# Mutations in a minibinder against N5-carboxyaminoimidazole ribonucleotide mutase

The starting design is a 64-residue minibinder that lays its first strand across N5-carboxyaminoimidazole ribonucleotide mutase, with a helix alongside. All structures and binding effects described here are computed predictions, not laboratory measurements.

Target sequence: MKCRGRVAIVIGSRSDLEYAERAEKVLREAGVETEVRVLSAHRDPEALDQYIEENDGEIDVYVAMAGLSAALPGYIASRTDKPVIGVPIPAGPLRGVDALLSIVQMPRGIPVAGVGIGAAENAALLALRILRVAGKCNG

Starting sequence: SKYQSPDAYHNEIEATELKDGSYKLEAEQLTKKPENNQTIKKGIYATKDDLIAAIFEVVELIRQ

Target residues are labelled as such; all others belong to the binder. The strand makes backbone hydrogen bonds to target Asp98 and Ser102, while the helix covers target Leu94 and Leu101. Each mutant derives from the parent sequence, the best design so far, and only improvements are carried forward.

## Aspartate in place of Glu14, isoleucine in place of Glu17

Glu14 rests against target Leu68 and Ser69, and Glu17 grazes target Pro93. Basically, this pair pushes predicted binding downward. The mutant has no reliable placement. Aspartate may be too short for the old contacts, though either mutation could be responsible.

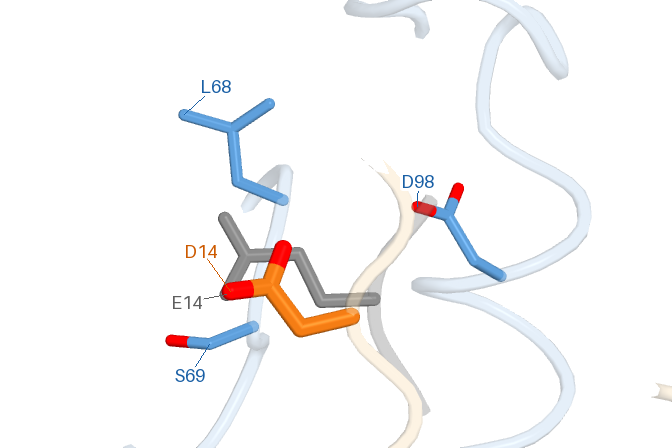
Aspartate (orange) in place of Glu14 (gray), with target Leu68, Ser69 and Asp98 (blue). The close-ups each come from a single predicted structure, whose polar contacts are dashed; the description keeps to bonds found in a majority of the models.

## Tyrosine in place of Glu12, glycine in place of Leu30

Glu12 meets target Ser69; Leu30, in the second strand, has no lasting target contact. Once these mutations are in, affinity is expected to be lower. No dependable complex emerges. Tyrosine may crowd the interface, or flexible glycine may loosen the sheet.

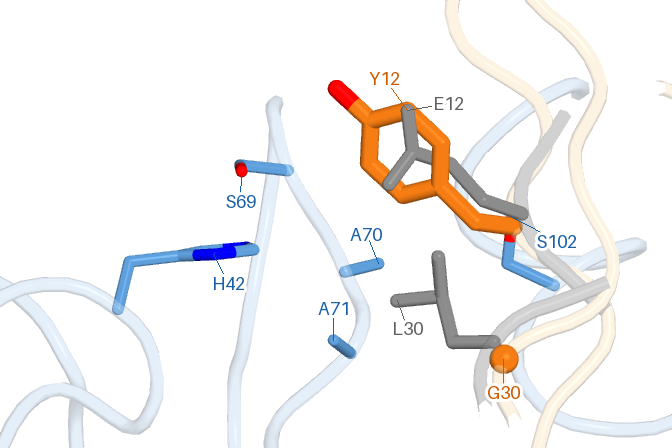
Tyrosine in place of Glu12 and glycine in place of Leu30, with target His42 and Ser69.

## Serine in place of Glu12, isoleucine in place of Leu51

Glu12 touches target Ser69, and helix residue Leu51 touches target Leu94. Against the parent sequence, this pair is predicted to make a better binder, and it is kept. Ser12 only brushes target Ser69 and Ser102, and Ile51 has no steady contact, so the contacts do not explain the gain.

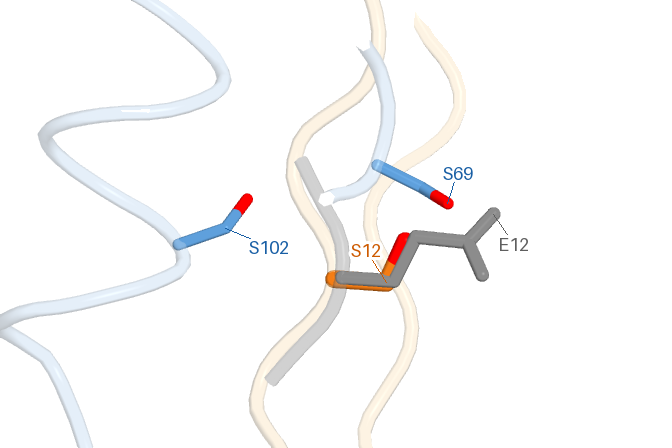
Serine in place of Glu12, with target Ser69 and Ser102.

## Leucine in place of Ile55, arginine in place of Ile62

On the helix, Ile55 skims target Leu94 and Leu101, and Ile62 leans on target Gln105. These mutations push modelled binding downward. Leu55 settles against target Leu101, but Arg62 loses its contact, which may outweigh that gain.

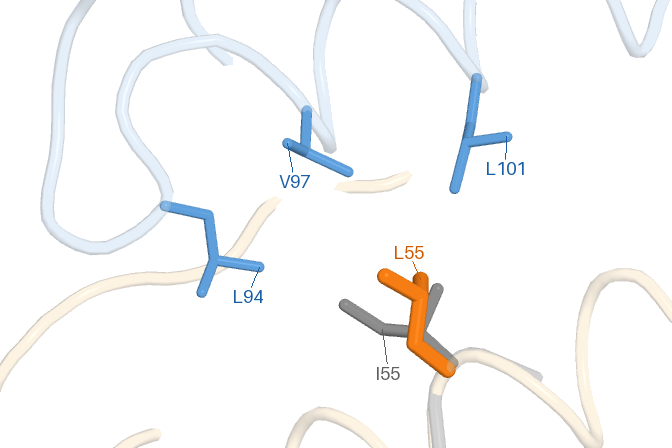
Leucine in place of Ile55, with target Leu94, Val97 and Leu101.

## Asparagine in place of His10, leucine in place of Ile51 and Arg63

His10 hydrogen-bonds to the target Ser69 backbone and touches target Ala71 and Ser102. Ile51 lacks steady contact, and Arg63 grazes target Gln105. With these mutations, predicted affinity is higher, and the mutant becomes the parent sequence.

Asn10 still meets target Ala71 and now bonds to the target Ser102 backbone. Leu51 and Ile55 engage target Leu94, Ile13 gains target Asp98, and Leu63 stays peripheral. Both the compact amide and the renewed hydrophobic cover may help.

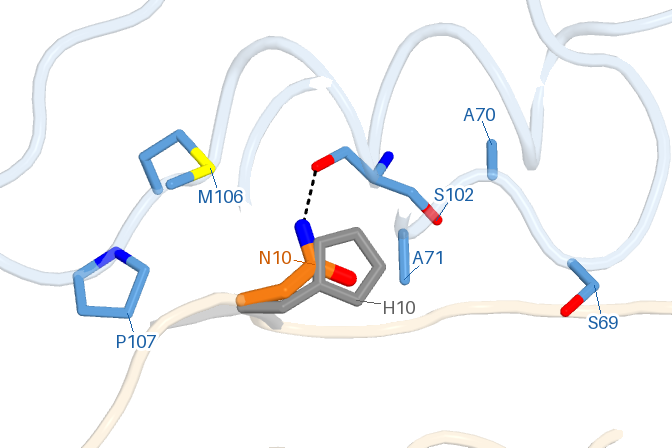
Asparagine in place of His10, with target Ser69, Ala71 and Ser102.

## Leucine in place of Ala8, arginine in place of Tyr9, isoleucine in place of Asn11

Ala8 and Asn11 touch target Pro107, Asn11 bonds to the target Gln105 backbone, and Tyr9 meets target Tyr75. Against the parent sequence, the trio is predicted to give a poorer binder. Leu8 and Arg9 keep their partners, while Ile11 holds target Gln105 but leaves target Pro107. Losing the aromatic ring or the amide may be the cost.

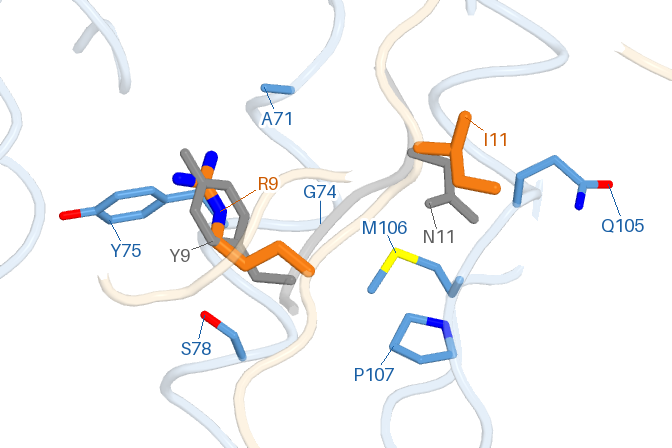
Arginine in place of Tyr9 and isoleucine in place of Asn11, with target Tyr75 and Gln105.

## Methionine in place of Ala8, threonine in place of Tyr9, valine in place of Glu14

The old residues contact target Pro107, Tyr75 and Leu68, respectively. Basically, these mutations push predicted binding far downward. Met8 stays on target Pro107, Thr9 shifts to target Ser78, and Val14 scarcely reaches the target. Asn10, Asn11 and Ile13 also lose contacts, suggesting that the whole strand sits less snugly.

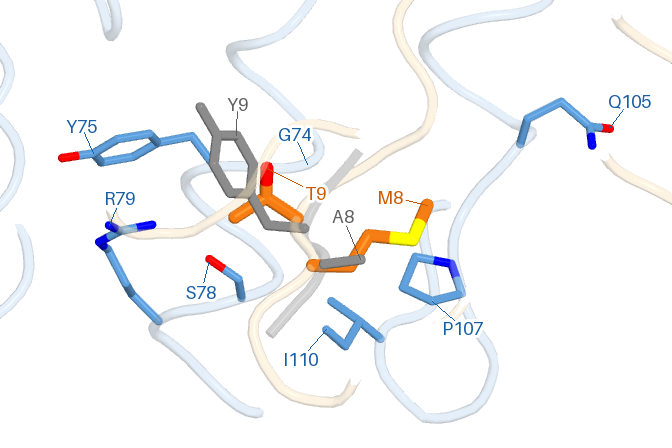
Threonine in place of Tyr9 and methionine in place of Ala8, with target Tyr75, Ser78 and Pro107.

## Asparagine in place of Gln4, glutamate in place of Ser12, leucine in place of Lys41

Gln4 brushes target Arg108, Ser12 brushes target Ser102, and Lys41 has no steady contact. Once these mutations are in, computed affinity is higher, and all are carried forward. Only Glu12 engages the target, touching its Ser69 and hydrogen-bonding to its His42. This carboxylate–imidazole bond, absent in the starting design, plausibly helps, though no mutant isolates it.

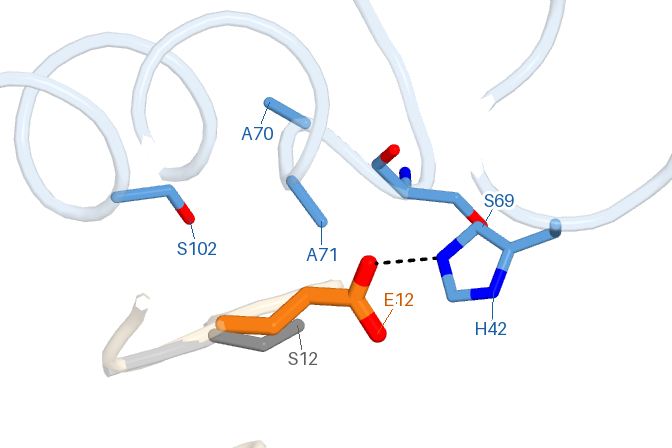
Glutamate in place of Ser12, with target His42 and Ser69.

## Serine in place of Ala8, arginine in place of Glu12, glycine in place of Ala15

Ala8 touches target Pro107, Glu12 bonds to target His42, and Ala15 meets target Leu94 and Asp98. This mutant is predicted to bind more poorly than the parent sequence. Ser8 keeps its contact, but Arg12 loses the histidine bond, and Gly15 retains only its backbone bond to target Asp98. The missing carboxylate and methyl group may both matter.

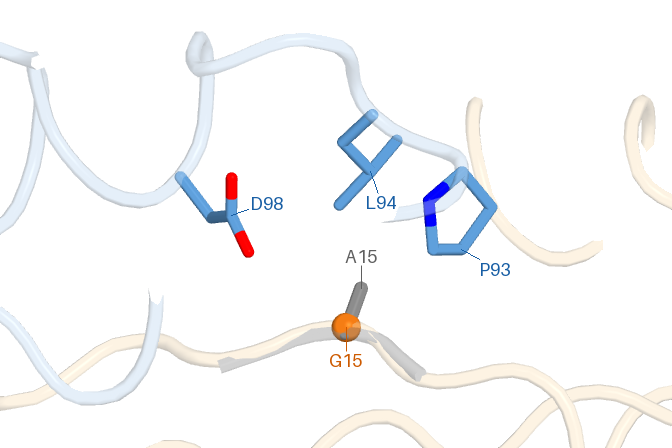
Glycine in place of Ala15, with target Pro93, Leu94 and Asp98.

## Phenylalanine in place of Tyr9, isoleucine in place of Ala15, asparagine in place of Glu17

Tyr9 lies against target Gly74 and Tyr75, Ala15 against target Leu94, and Glu17 near target Pro93. Together, the mutations push expected binding downward. Phe9 keeps the ring contacts, and Ile15 and Asn17 press on target Pro93, but Asn10 and Lys48 lose hydrogen bonds. Bulk at position 15 may displace the binder.

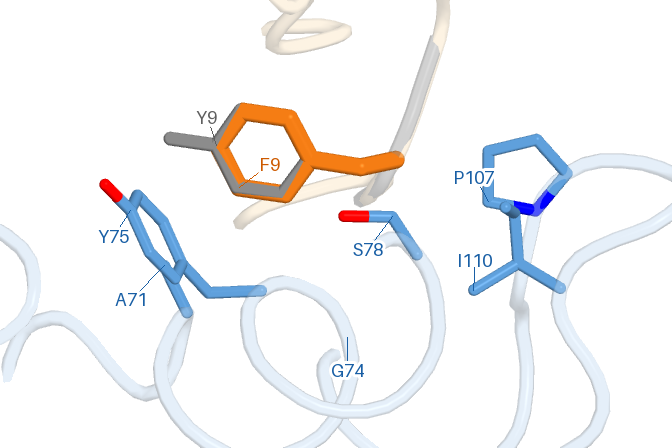
Phenylalanine in place of Tyr9, with target Gly74 and Tyr75.

## Glutamine in place of Asn10 and Glu17, tyrosine in place of Asn11

The asparagines bond to the target backbone at Ser102 and Gln105, and Glu17 skims target Pro93. With these mutations, modelled affinity is lower. Gln10 adds a bond to target Gly74, and Gln17 remains marginal. Tyr11 spreads over target Gln105, Met106 and Pro107 without a hydrogen bond. Ile13 loses contact with target Asp98 and Leu101, perhaps because larger neighbours lift the strand.

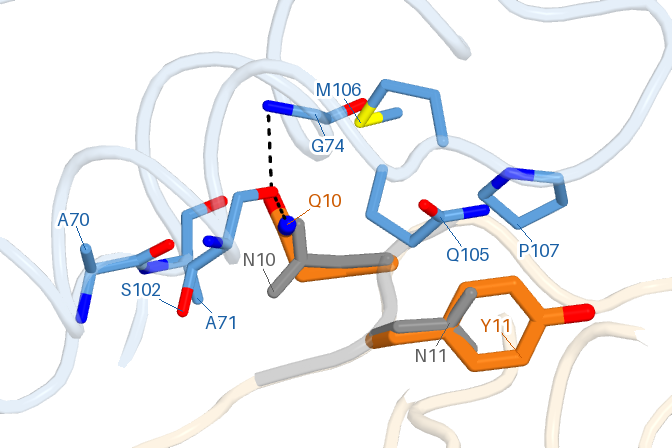
Glutamine in place of Asn10 and tyrosine in place of Asn11, with target Gly74 and Gln105.

## Glutamine in place of Asn10, tyrosine in place of Asn11, glutamate in place of Thr39

Both asparagines bond to the target backbone; Thr39, in the third strand, lacks steady contact. Against the parent sequence, a poorer binder is predicted. Gln10 keeps its bond, Tyr11 makes none, and Ile13 leaves target Asp98. Glu39 stays off the interface, so the other two are likelier causes.

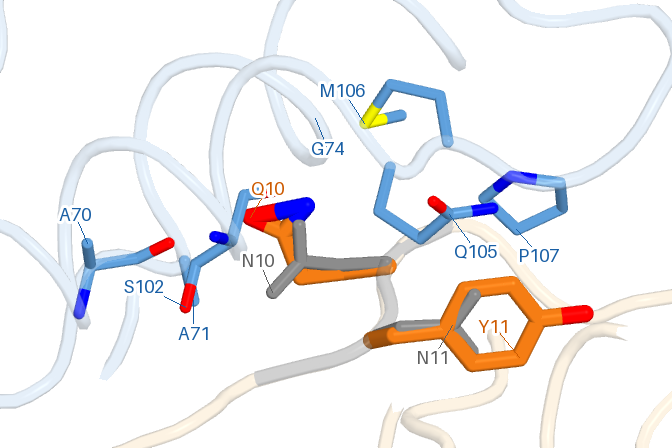
Glutamine in place of Asn10 and tyrosine in place of Asn11, with target Ser102 and Pro107.

## Leucine in place of Glu12, tyrosine in place of Ala15, asparagine in place of Val59

The old residues engage target His42, Leu94 and Leu101, respectively. Basically, the trio pushes predicted binding sharply downward. No trustworthy arrangement results. Leucine cannot replace the histidine bond, tyrosine may not fit, and polar asparagine probably suits target Leu101 poorly.

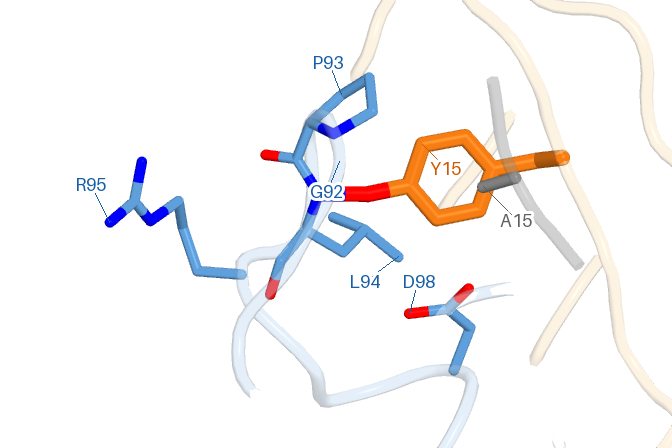
Tyrosine in place of Ala15, with target Pro93, Leu94 and Asp98.

## Glutamine in place of Asn10, tyrosine in place of Asn11

Here only the asparagines bonded to target Ser102 and Gln105 change. Once this pair is in, affinity is expected to be lower. Gln10 bonds to target Gly74 and Ser102, but Tyr11 again lacks a hydrogen bond and Ile13 leaves target Asp98. The pair alone suffices for a loss, possibly by shifting the strand.

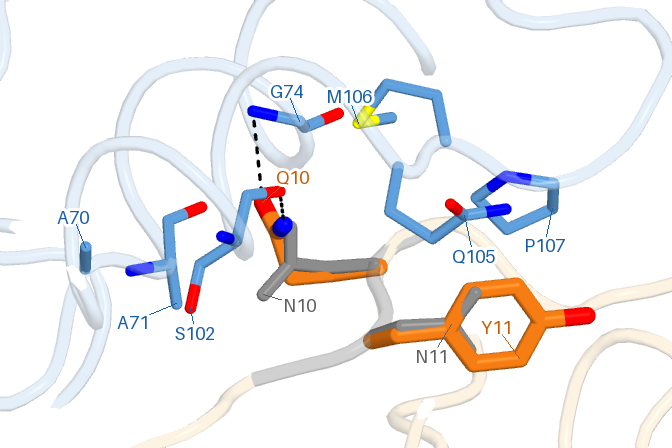
Glutamine in place of Asn10 and tyrosine in place of Asn11, with target Ser102 and Gln105.

## Leucine in place of Asn10, glutamine in place of Leu51

Asn10 bonds to target Ser102, and Leu51 covers target Leu94. Against the parent sequence, this pair is predicted to leave a much poorer binder. Its placement is uncertain. Each mutation reverses a contact residue's polarity, and either could be damaging.

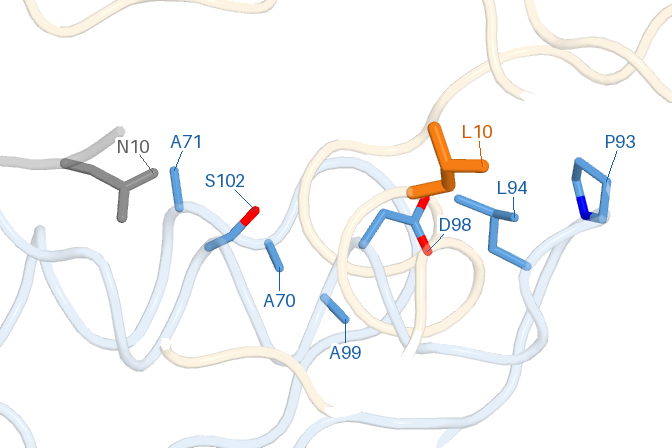
Leucine in place of Asn10, overlaid on the parent's pose, with target Ala71 and Ser102.

## Methionine in place of Asn10, arginine in place of Lys48

Asn10 and Lys48 bond to the target backbone at Ser102 and Pro93, respectively. These mutations push computed binding downward. Arg48 preserves its bond, while Met10 touches target Ala70, Ala71, Ser102 and Met106 without one. Broader nonpolar contact apparently does not replace the amide, although arginine may contribute.

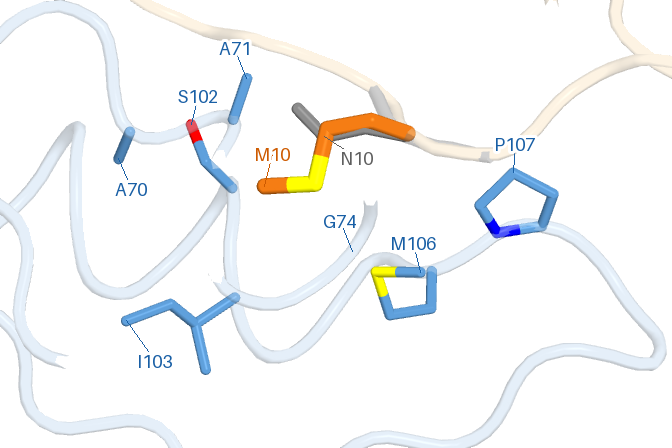
Methionine in place of Asn10, with target Ala71, Ser102 and Met106.

## The final design and what the target favors

The best design has asparagine in place of Gln4 and His10, and leucine in place of Lys41 and Arg63. It is predicted to bind far better than the start, with a confidently modelled interface.

Final sequence: SKYNSPDAYNNEIEATELKDGSYKLEAEQLTKKPENNQTILKGIYATKDDLIAAIFEVVELILQ

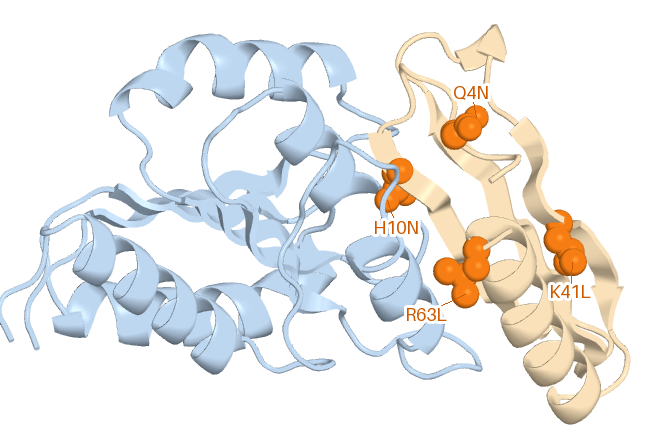
The final complex, with the target pale blue, the binder pale orange and side chains that differ from the start as orange spheres.

The predictions favor a closely seated strand, with backbone bonds from Ile13 and Ala15 to target Ser102 and Asp98. They favor tyrosine at position 9 against target Tyr75, short amides at 10 and 11 to bond the target backbone, glutamates at 12 and 14 for target His42 and Ser69, and a small alanine at 15. On the helix, aliphatic residues at 51, 55 and 59 cover target Leu94 and Leu101, while Lys48 bonds to target Pro93.

Because the mutations come in groups, individual preferences remain inferences. Still, the predictions argue against longer or nonpolar replacements for Asn10 and Asn11, shortening Glu14, glycine or bulk at 15, and polar side chains facing the target's Leu94 and Leu101.